# Editing a minibinder against a DUF5678 domain-containing protein

The target, from a DUF5678 domain-containing protein of Cyanophyceae: MNLSSIDGIDIDRITYLQQQEALFEQAKPNLLEQYLGEFVAFENAVLDHDRDERKLAERIYKKYGDRDILIKQVLLRNPKFFVHI

The starting minibinder, 91 residues long: MVEELIEKLKELLKDYDFDIEYDGNTLLIYYGDELYDIFEKHKEKYGIFDNSALNISPKKRWVRYFNFDSKEEAEEFLKNFVKVIEEILKQ

Backbone model:
Amino acid sequence: MNLSSIDGIDIDRITYLQQQEALFEQAKPNLLEQYLGEFVAFENAVLDHDRDERKLAERIYKKYGDRDILIKQVLLRNPKFFVHI
Amino acid sequence: MVEELIEKLKELLKDYDFDIEYDGNTLLIYYGDELYDIFEKHKEKYGIFDNSALNISPKKRWVRYFNFDSKEEAEEFLKNFVKVIEEILKQ
């Protein structure tokens, strides 16, 4: 089944990303030592990093193509909501 | 209501490359580079999207995803997002 070519939510894609997010959180103490404030592309480990999310995403797109790869900023605290209205 | 807030966002952003989907648990927000630049310009004022996945499809869209512990949490997020979009579009 090629679910990734169908408009709408792909459950396997979401499960994969949630799995990678859990691994990212496990690695986070070590990531904070090396990459505080940077964005990392993460698939089981750091694949690439940059201060600029767009530059990182463009490099990841060029290298890996049609693959959802988690990109997250390494911060002490993860903000969840818009806060300033 | 989540569905109403989603339709409001689609209407507000109808002139942009934008889509949004909710499966009852996970919210996916898709947008092109124009909205990316707008959101980046305003992110320090309004906060930061925490969880990102880049959609590396032929369309080259940015994809943000959010997992919520409850429907109420999703509604609160969407209400705040609508308010942020309305403020940005006023400028």
């Amino acid at each position: 089944m090629n679910l990734s070519s169908i408009d709408g939510i792909d459950i396997d894609r979401i499960t994969y990303l949630q799995q990678q997010e859990a691994l990212f959180e496990q690695a986070k103490p070590n990531l904070l030592e090396q990459y505080l404030g940077e964005f990392v592309a993460f698939e089981n480990a750091v694949l690439d990093h940059d201060r600029d999310e767009r530059k990182l995403a463009e490099r990841i797109y060029k290298k890996y193509g049609d693959r959802d790869i988690l990109i997250k900023q390494v911060l002490l605290r993860n903000p969840k909501f818009f806060v300033h209205i | 209501m989540v569905e109403e807030l989603i339709e409001k966002l689609k209407e507000l952003l109808k002139d942009y490359d934008f889509d949004i989907e909710y499966d009852g648990n996970t919210l996916l927000i898709y947008y092109g580079d124009e909205l990316y630049d707008i959101f980046e310009k305003h992110k320090e004022k309004y906060g930061i999207f925490d969880n990102s996945a880049l959609n590396i499809s032929p369309k080259k869209r940015w994809v943000r995803y959010f997992n919520f512990d409850s429907k109420e949490e999703a509604e609160e997020f969407l209400k705040n997002f609508v308010k942020v979009i309305e403020e940005i579009l006023k400028q």

The site combined hydrophobic and charged surfaces. The binder's sheet lay against target Ile9, Ile14 and Leu17, while its third helix met Phe81 and Ile85 in the target's tail. On a charged target helix, Arg54 formed salt bridges with binder Asp33 and Asp37, and Glu53 paired with binder Arg64.

All structures and binding effects here were computed, not measured. Each candidate was made from the best design so far, called the template.

## The sheet and the target's helices

Where D23Y and D50N were made, predicted affinity climbed. On the binder's first strand, Asp23 had rested against target Ile9, whereas Tyr23 reached Ile11 and Ile14. Binder Asn50 also settled against target Pro79, which the aspartate had only grazed. Uncharged side chains plausibly suited both nonpolar spots better, though neither edit was tested alone. This candidate became the template.

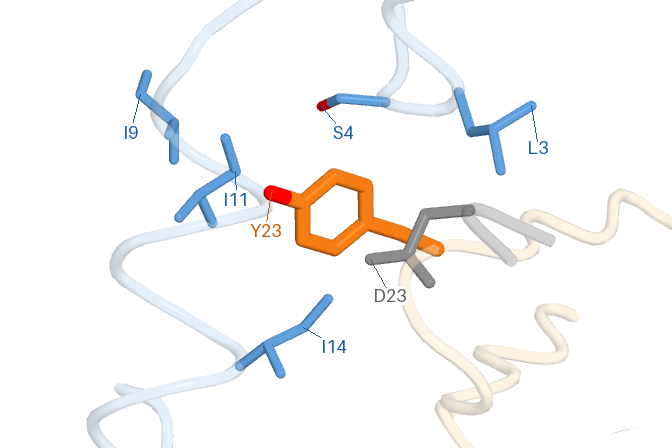
D23Y near target Ile9, Ile11 and Ile14, with the old side chain gray, the new one orange and target residues blue. Only one of the repeated predictions is pictured each time, with dashes for its possible hydrogen bonds; the text follows the consensus of the predictions, so the two can differ.

The N51I and I56W candidate was predicted to be inconsequential, and the template stood. Binder residue 51 kept target Phe81 and traded Asn78 for Pro79. Binder Trp56 added target Glu58 to the isoleucine's contacts with Ala57 and Tyr61, but the extra bulk brought no evident net benefit.

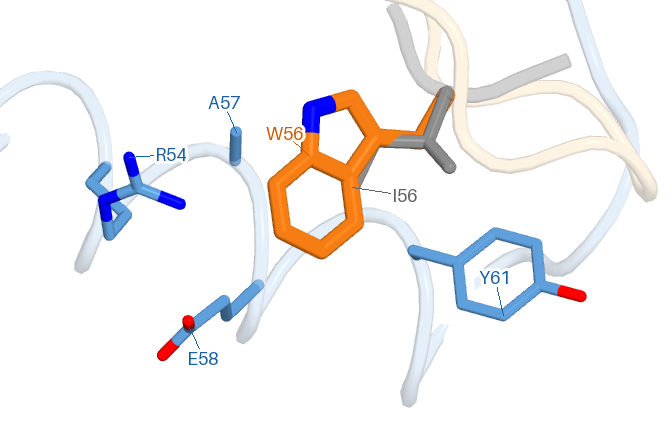
I56W beside target Ala57, Glu58 and Tyr61.

For L54Q with F68L, the prediction was essentially no change in affinity, and neither was kept. Binder residue 54 moved from target Glu53 to Ile71, and the smaller Leu68 lost touch with target Phe81. Those old contacts may have been dispensable, or offset by new ones.

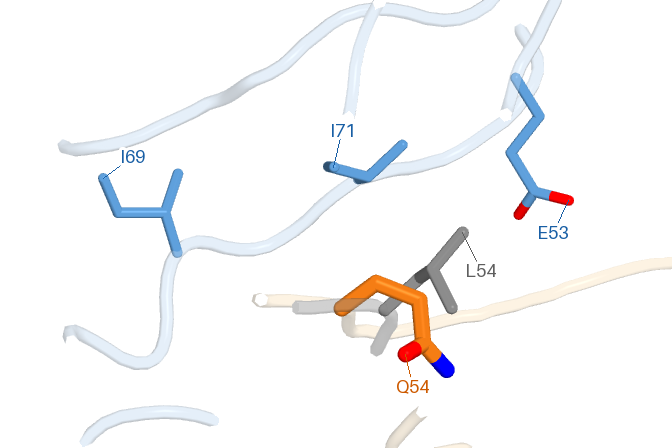
L54Q among target Glu53, Ile69 and Ile71.

With T26I and R64E, the modelled interaction was undermined. Binder residue 26 touched target Ile14 either way, but reversing the charge at binder position 64 removed the salt bridge to target Glu53. That seemed the likelier cause, since an acid now replaced the partner of another acid.

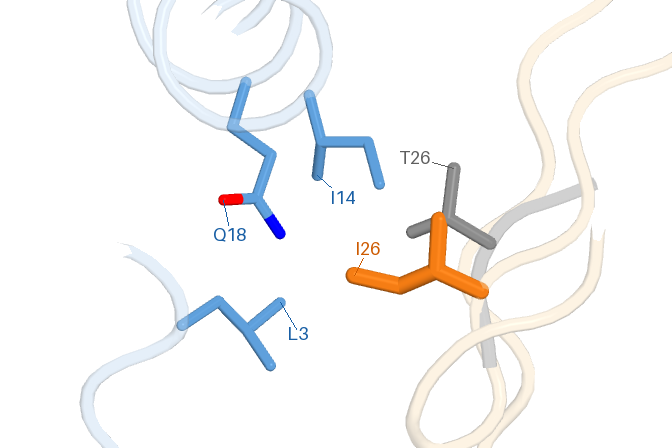
T26I near target Leu3, Ile14 and Gln18.

D33W with F49I sent predicted binding downward. Binder Trp33 lay against target Arg54 and Ala57 but gave up the aspartate's salt bridge to Arg54. Binder Ile49 found target Pro79, where the phenylalanine had lacked a lasting partner. The added packing apparently could not repay the lost charge pair.

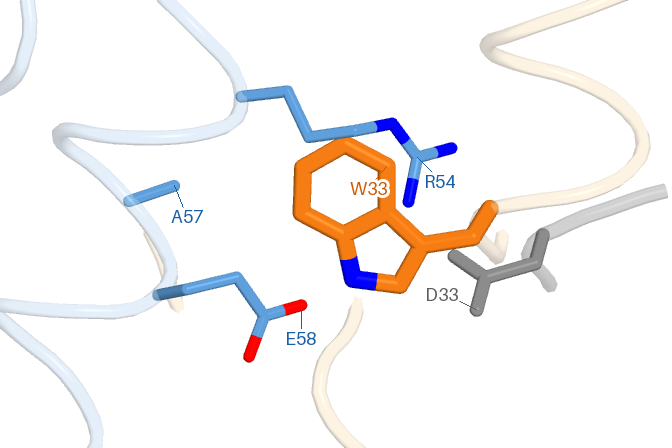
D33W beside target Arg54, Ala57 and Glu58.

Set against the template, the R64A and F77I candidate was a weaker predicted binder. Binder Ala64 could not bridge to target Glu53, binder Ile77 held target Phe81 but lost Phe82, and the binder shifted on the site. Both candidates lacking Arg64 had now fallen behind, which suggested that its salt bridge mattered, although each carried a second edit.

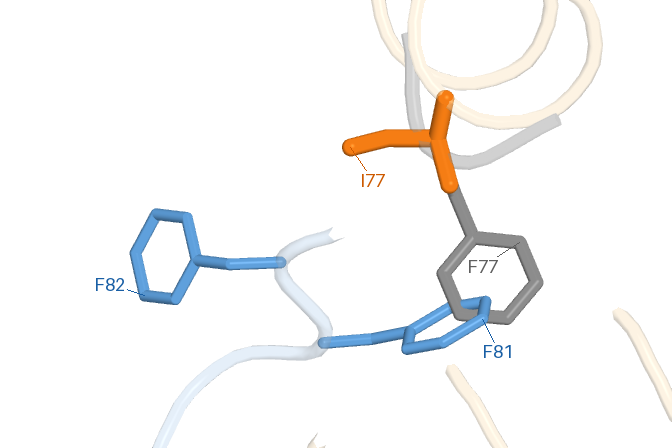
F77I beside target Phe81 and Phe82.

Where Y30D and I56N were made, computed affinity slipped. Binder Asp30 lost the tyrosine's hydrogen bond to target Arg13, and binder Asn56 left Ala57 and Tyr61 of the target, merely brushing Arg13 and Asp66. The binder also repositioned, perhaps because these short polar side chains filled the interface poorly.

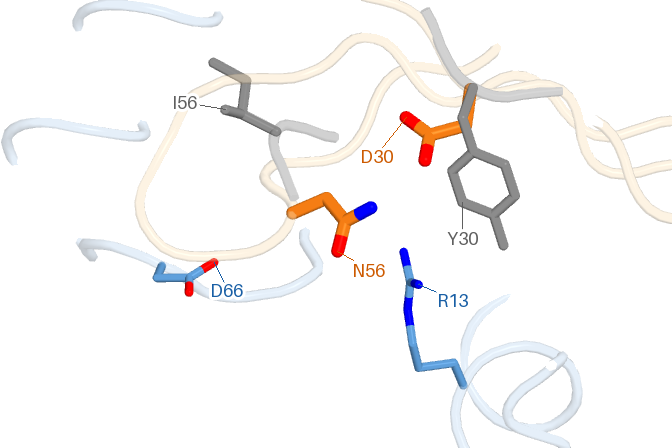
I56N and Y30D near target Arg13 and Asp66, with the old binder laid onto the new pose.

The computed verdict on A53V with N55Y was neutral, so the template stayed. Binder Val53 rested on target Leu70 and Lys72, where alanine had made only glancing contact. Binder Tyr55 replaced a hydrogen bond to target Arg13 with packing against Arg13, Leu17 and Asp68, seemingly an even exchange overall.

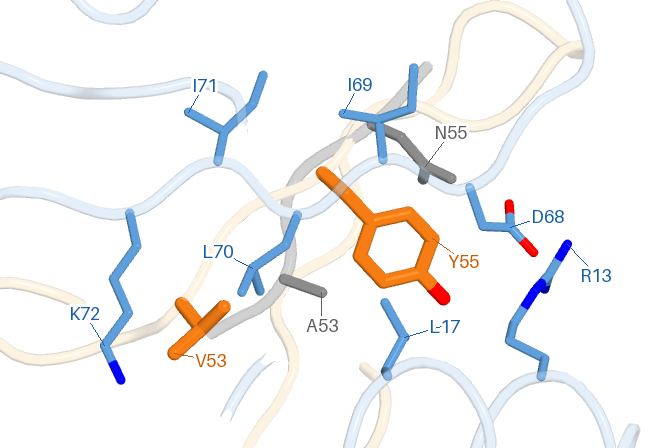
N55Y and A53V among target Arg13, Leu17, Asp68, Leu70 and Lys72.

For D37Y with Y65K, the prediction was a large loss of affinity. In the template, binder Asp37 had bridged to target Arg54, and binder Tyr65 had covered target Leu17, Gln18 and Glu21. The candidate could not be placed reliably, so its contacts were unknown. Losing a charge pair and an aromatic surface together was a plausible explanation.

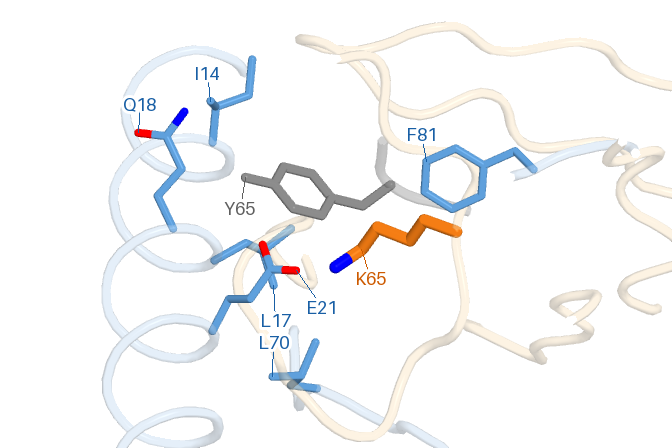
Y65K near target Leu17, Gln18 and Glu21, with the candidate laid onto the template's pose.

## The loops, the flanking helices and the target's tail

Y36F and N51V together undermined the predicted interaction. Binder Phe36 still leaned on target Arg54 but lacked the hydroxyl that had bonded to Glu53. Binder Val51 gave up target Asn78 and Phe81 and only skimmed Ile71 and Pro79. Either loss could have been responsible.

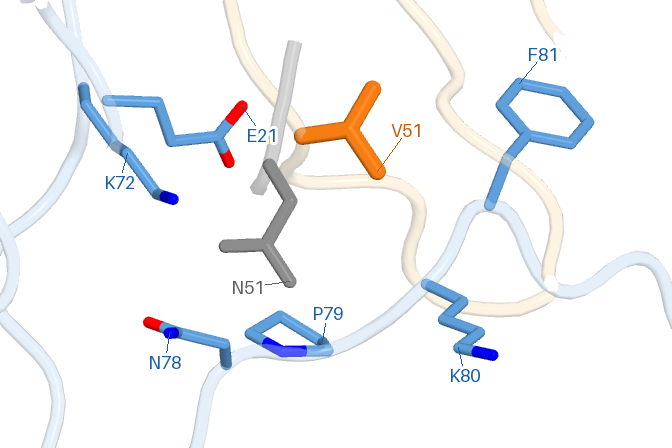
N51V near target Asn78, Pro79 and Phe81.

K60P with K83R moved predicted binding in neither direction, and the pair was dropped. Binder Pro60 lost the lysine's contact with target Tyr61, while binder Arg83 gained one with target Ile85. The effects may have cancelled, or both may have been small.

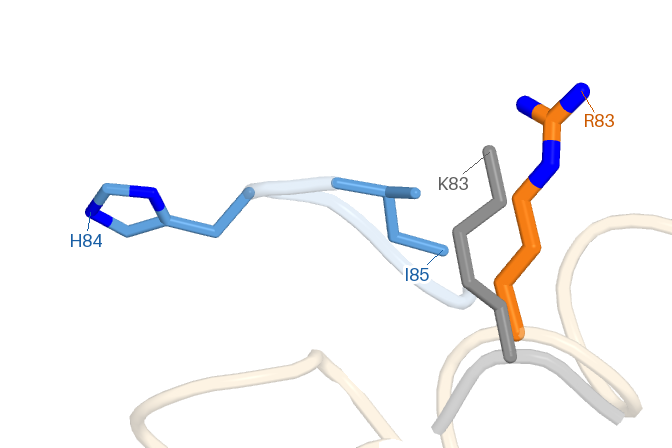
K83R beside target His84 and Ile85.

Compared with the template, the candidate carrying Y46W, F49E and E87Y was expected to bind more weakly. Binder Tyr46 had shared a main-chain hydrogen bond with target Val83, whereas Trp46 lay against Phe81. Binder Glu49 hardly engaged target Gln73 and Leu75, though binder Tyr87 made firmer contact with target Ile85. The rearranged hold on the tail may have outweighed that gain.

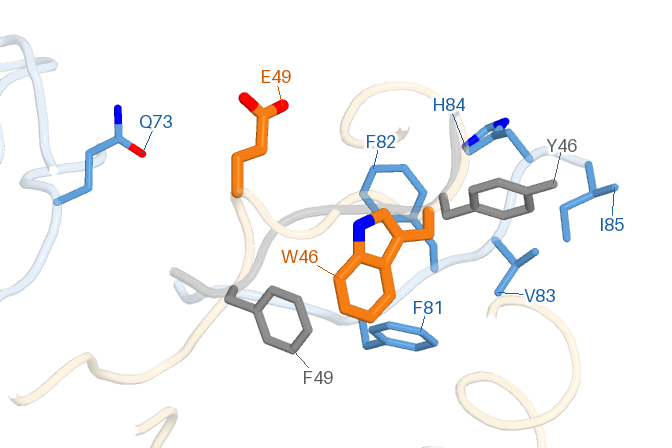
Y46W and F49E with target Gln73, Phe81 and Val83.

Where T26L, S52E and P58G were made, modelled affinity fell. Binder Leu26 kept target Ile14, and binder Gly58 replaced proline's packing against target Asp66 with a backbone hydrogen bond. Binder Ser52 had made little contact, but Glu52 brought a negative charge close to target Glu21. Repulsion was a reasonable suspect, as was a loop loosened by glycine.

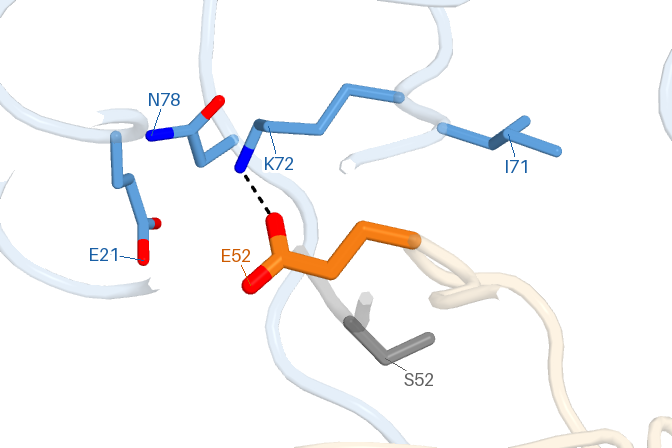
S52E near target Glu21, Ile71 and Lys72.

The Y46H and W62P candidate was predicted to be severely detrimental. Binder His46 lost the main-chain bond to target Val83 and only brushed the tail. Binder Pro62 abandoned the tryptophan's contacts with target Arg54 and Ala57. Proline lacks a backbone amide hydrogen, so it may also have disrupted the binder's fourth strand.

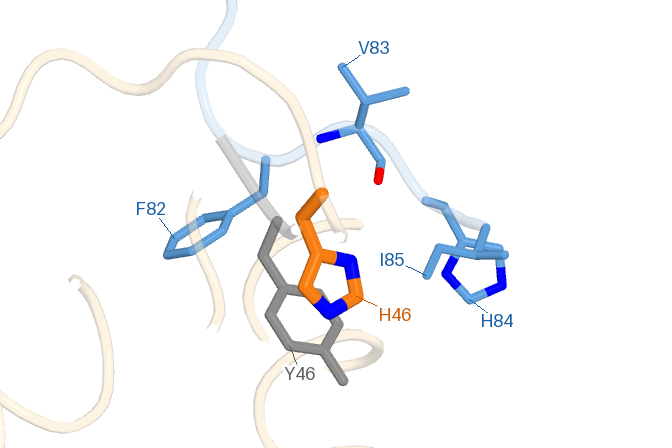
Y46H beside target Phe82, Val83, His84 and Ile85.

## The third strand and its surroundings

For Y36G, I48Y and A53H, the prediction was a loss of affinity. Binder Gly36 surrendered the hydrogen bond to target Glu53 and most of the contact with Arg54. Binder Tyr48 and His53 remained as loosely engaged as their predecessors, near target Phe81 and Ile71 respectively. As in the Y36F candidate, the decline accompanied removal of the tyrosine's hydroxyl, which was suggestive rather than conclusive.

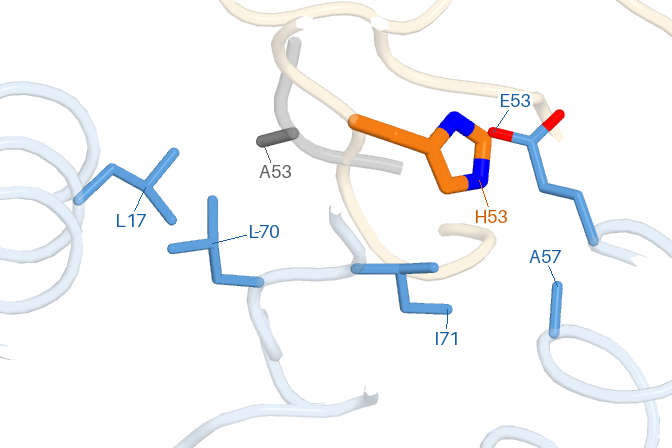
A53H near target Leu17, Leu70 and Ile71.

With I48L and N55K, the predicted interaction was reinforced. Binder Leu48 settled against target Phe82, whereas isoleucine had only grazed Phe81. On the third strand, binder Lys55 exchanged a hydrogen bond to target Arg13 for salt bridges to Asp66 and Asp68. Together these gains apparently outweighed the lysine's closeness to the positive Arg13, and both edits entered the template.

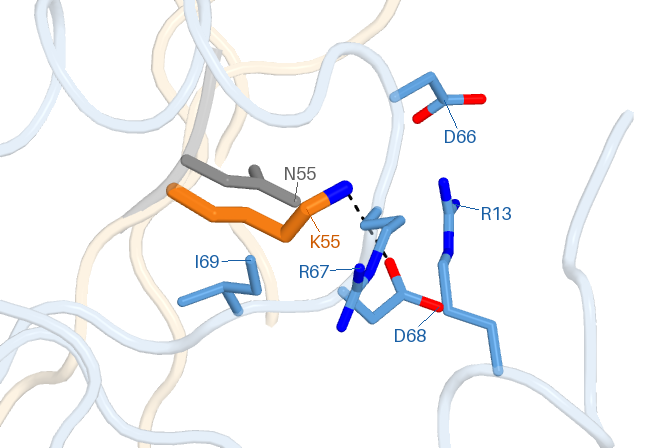
N55K among target Arg13, Asp66 and Asp68.

Y22F, L54M and Y65W sent predicted binding upward from that new template, and all were kept. Binder residue 22 had no persistent target contact before or after. The flexible binder Met54 lay against target Leu17 and Asp68, replacing leucine's contact with Glu53 and main-chain bond to Ile71. Binder Trp65 let go of target Gln18, kept Leu17 and Glu21, added Ile14 and Leu70, and hydrogen-bonded to Glu21. A broad ring with a hydrogen-bond donor plausibly suited this hydrophobic patch and its acidic edge, but its contribution was not isolated.

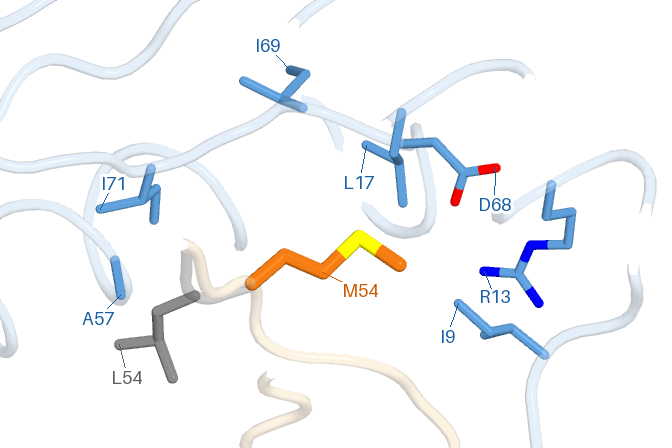
L54M among target Leu17, Asp68 and Ile71.

## The whole interface

The best design overall: MVEELIEKLKELLKDYDFDIEFYGNTLLIYYGDELYDIFEKHKEKYGLFNNSAMKISPKKRWVRWFNFDSKEEAEEFLKNFVKVIEEILKQ

It carried Y22F, D23Y, I48L, D50N, L54M, N55K and Y65W, and was predicted to bind far better than the start, with a confidently modelled interface. Some partners differed in this model. Binder Lys55 paired with target Glu58, so its value may have lain in reaching an acidic neighbourhood rather than one particular residue.

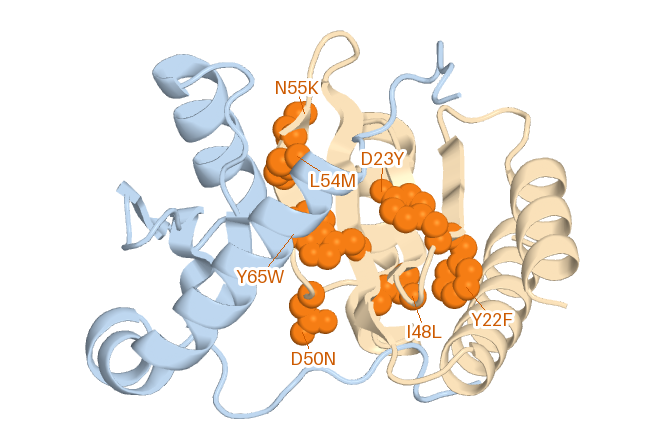
The final complex, with the target pale blue, the binder pale orange and side chains that differ from the start as orange spheres.

The predictions favored complementary charges on the target's charged helix: binder Asp33 and Asp37 for target Arg54, and binder Arg64 and the Tyr36 hydroxyl for target Glu53, with binder Trp62 lying across both. Around target Ile9, Ile11, Ile14 and Leu17, they favored aromatic or nonpolar binder residues, namely Tyr23, Tyr30, Met54, Ile56 and Trp65, with a lysine at 55 for the nearby acids. At the tail, they favored backbone pairing through binder Tyr46 and hydrophobic cover of target Phe81 and Phe82 by binder Leu48 and Phe77.

Because the edits came in groups, these assignments remained inferences. On the whole, the predictions argued against trading salt bridges for bulk, placing an acid beside target Glu21, stripping the aromatic rings from binder positions 36 and 65, or putting proline at binder position 62.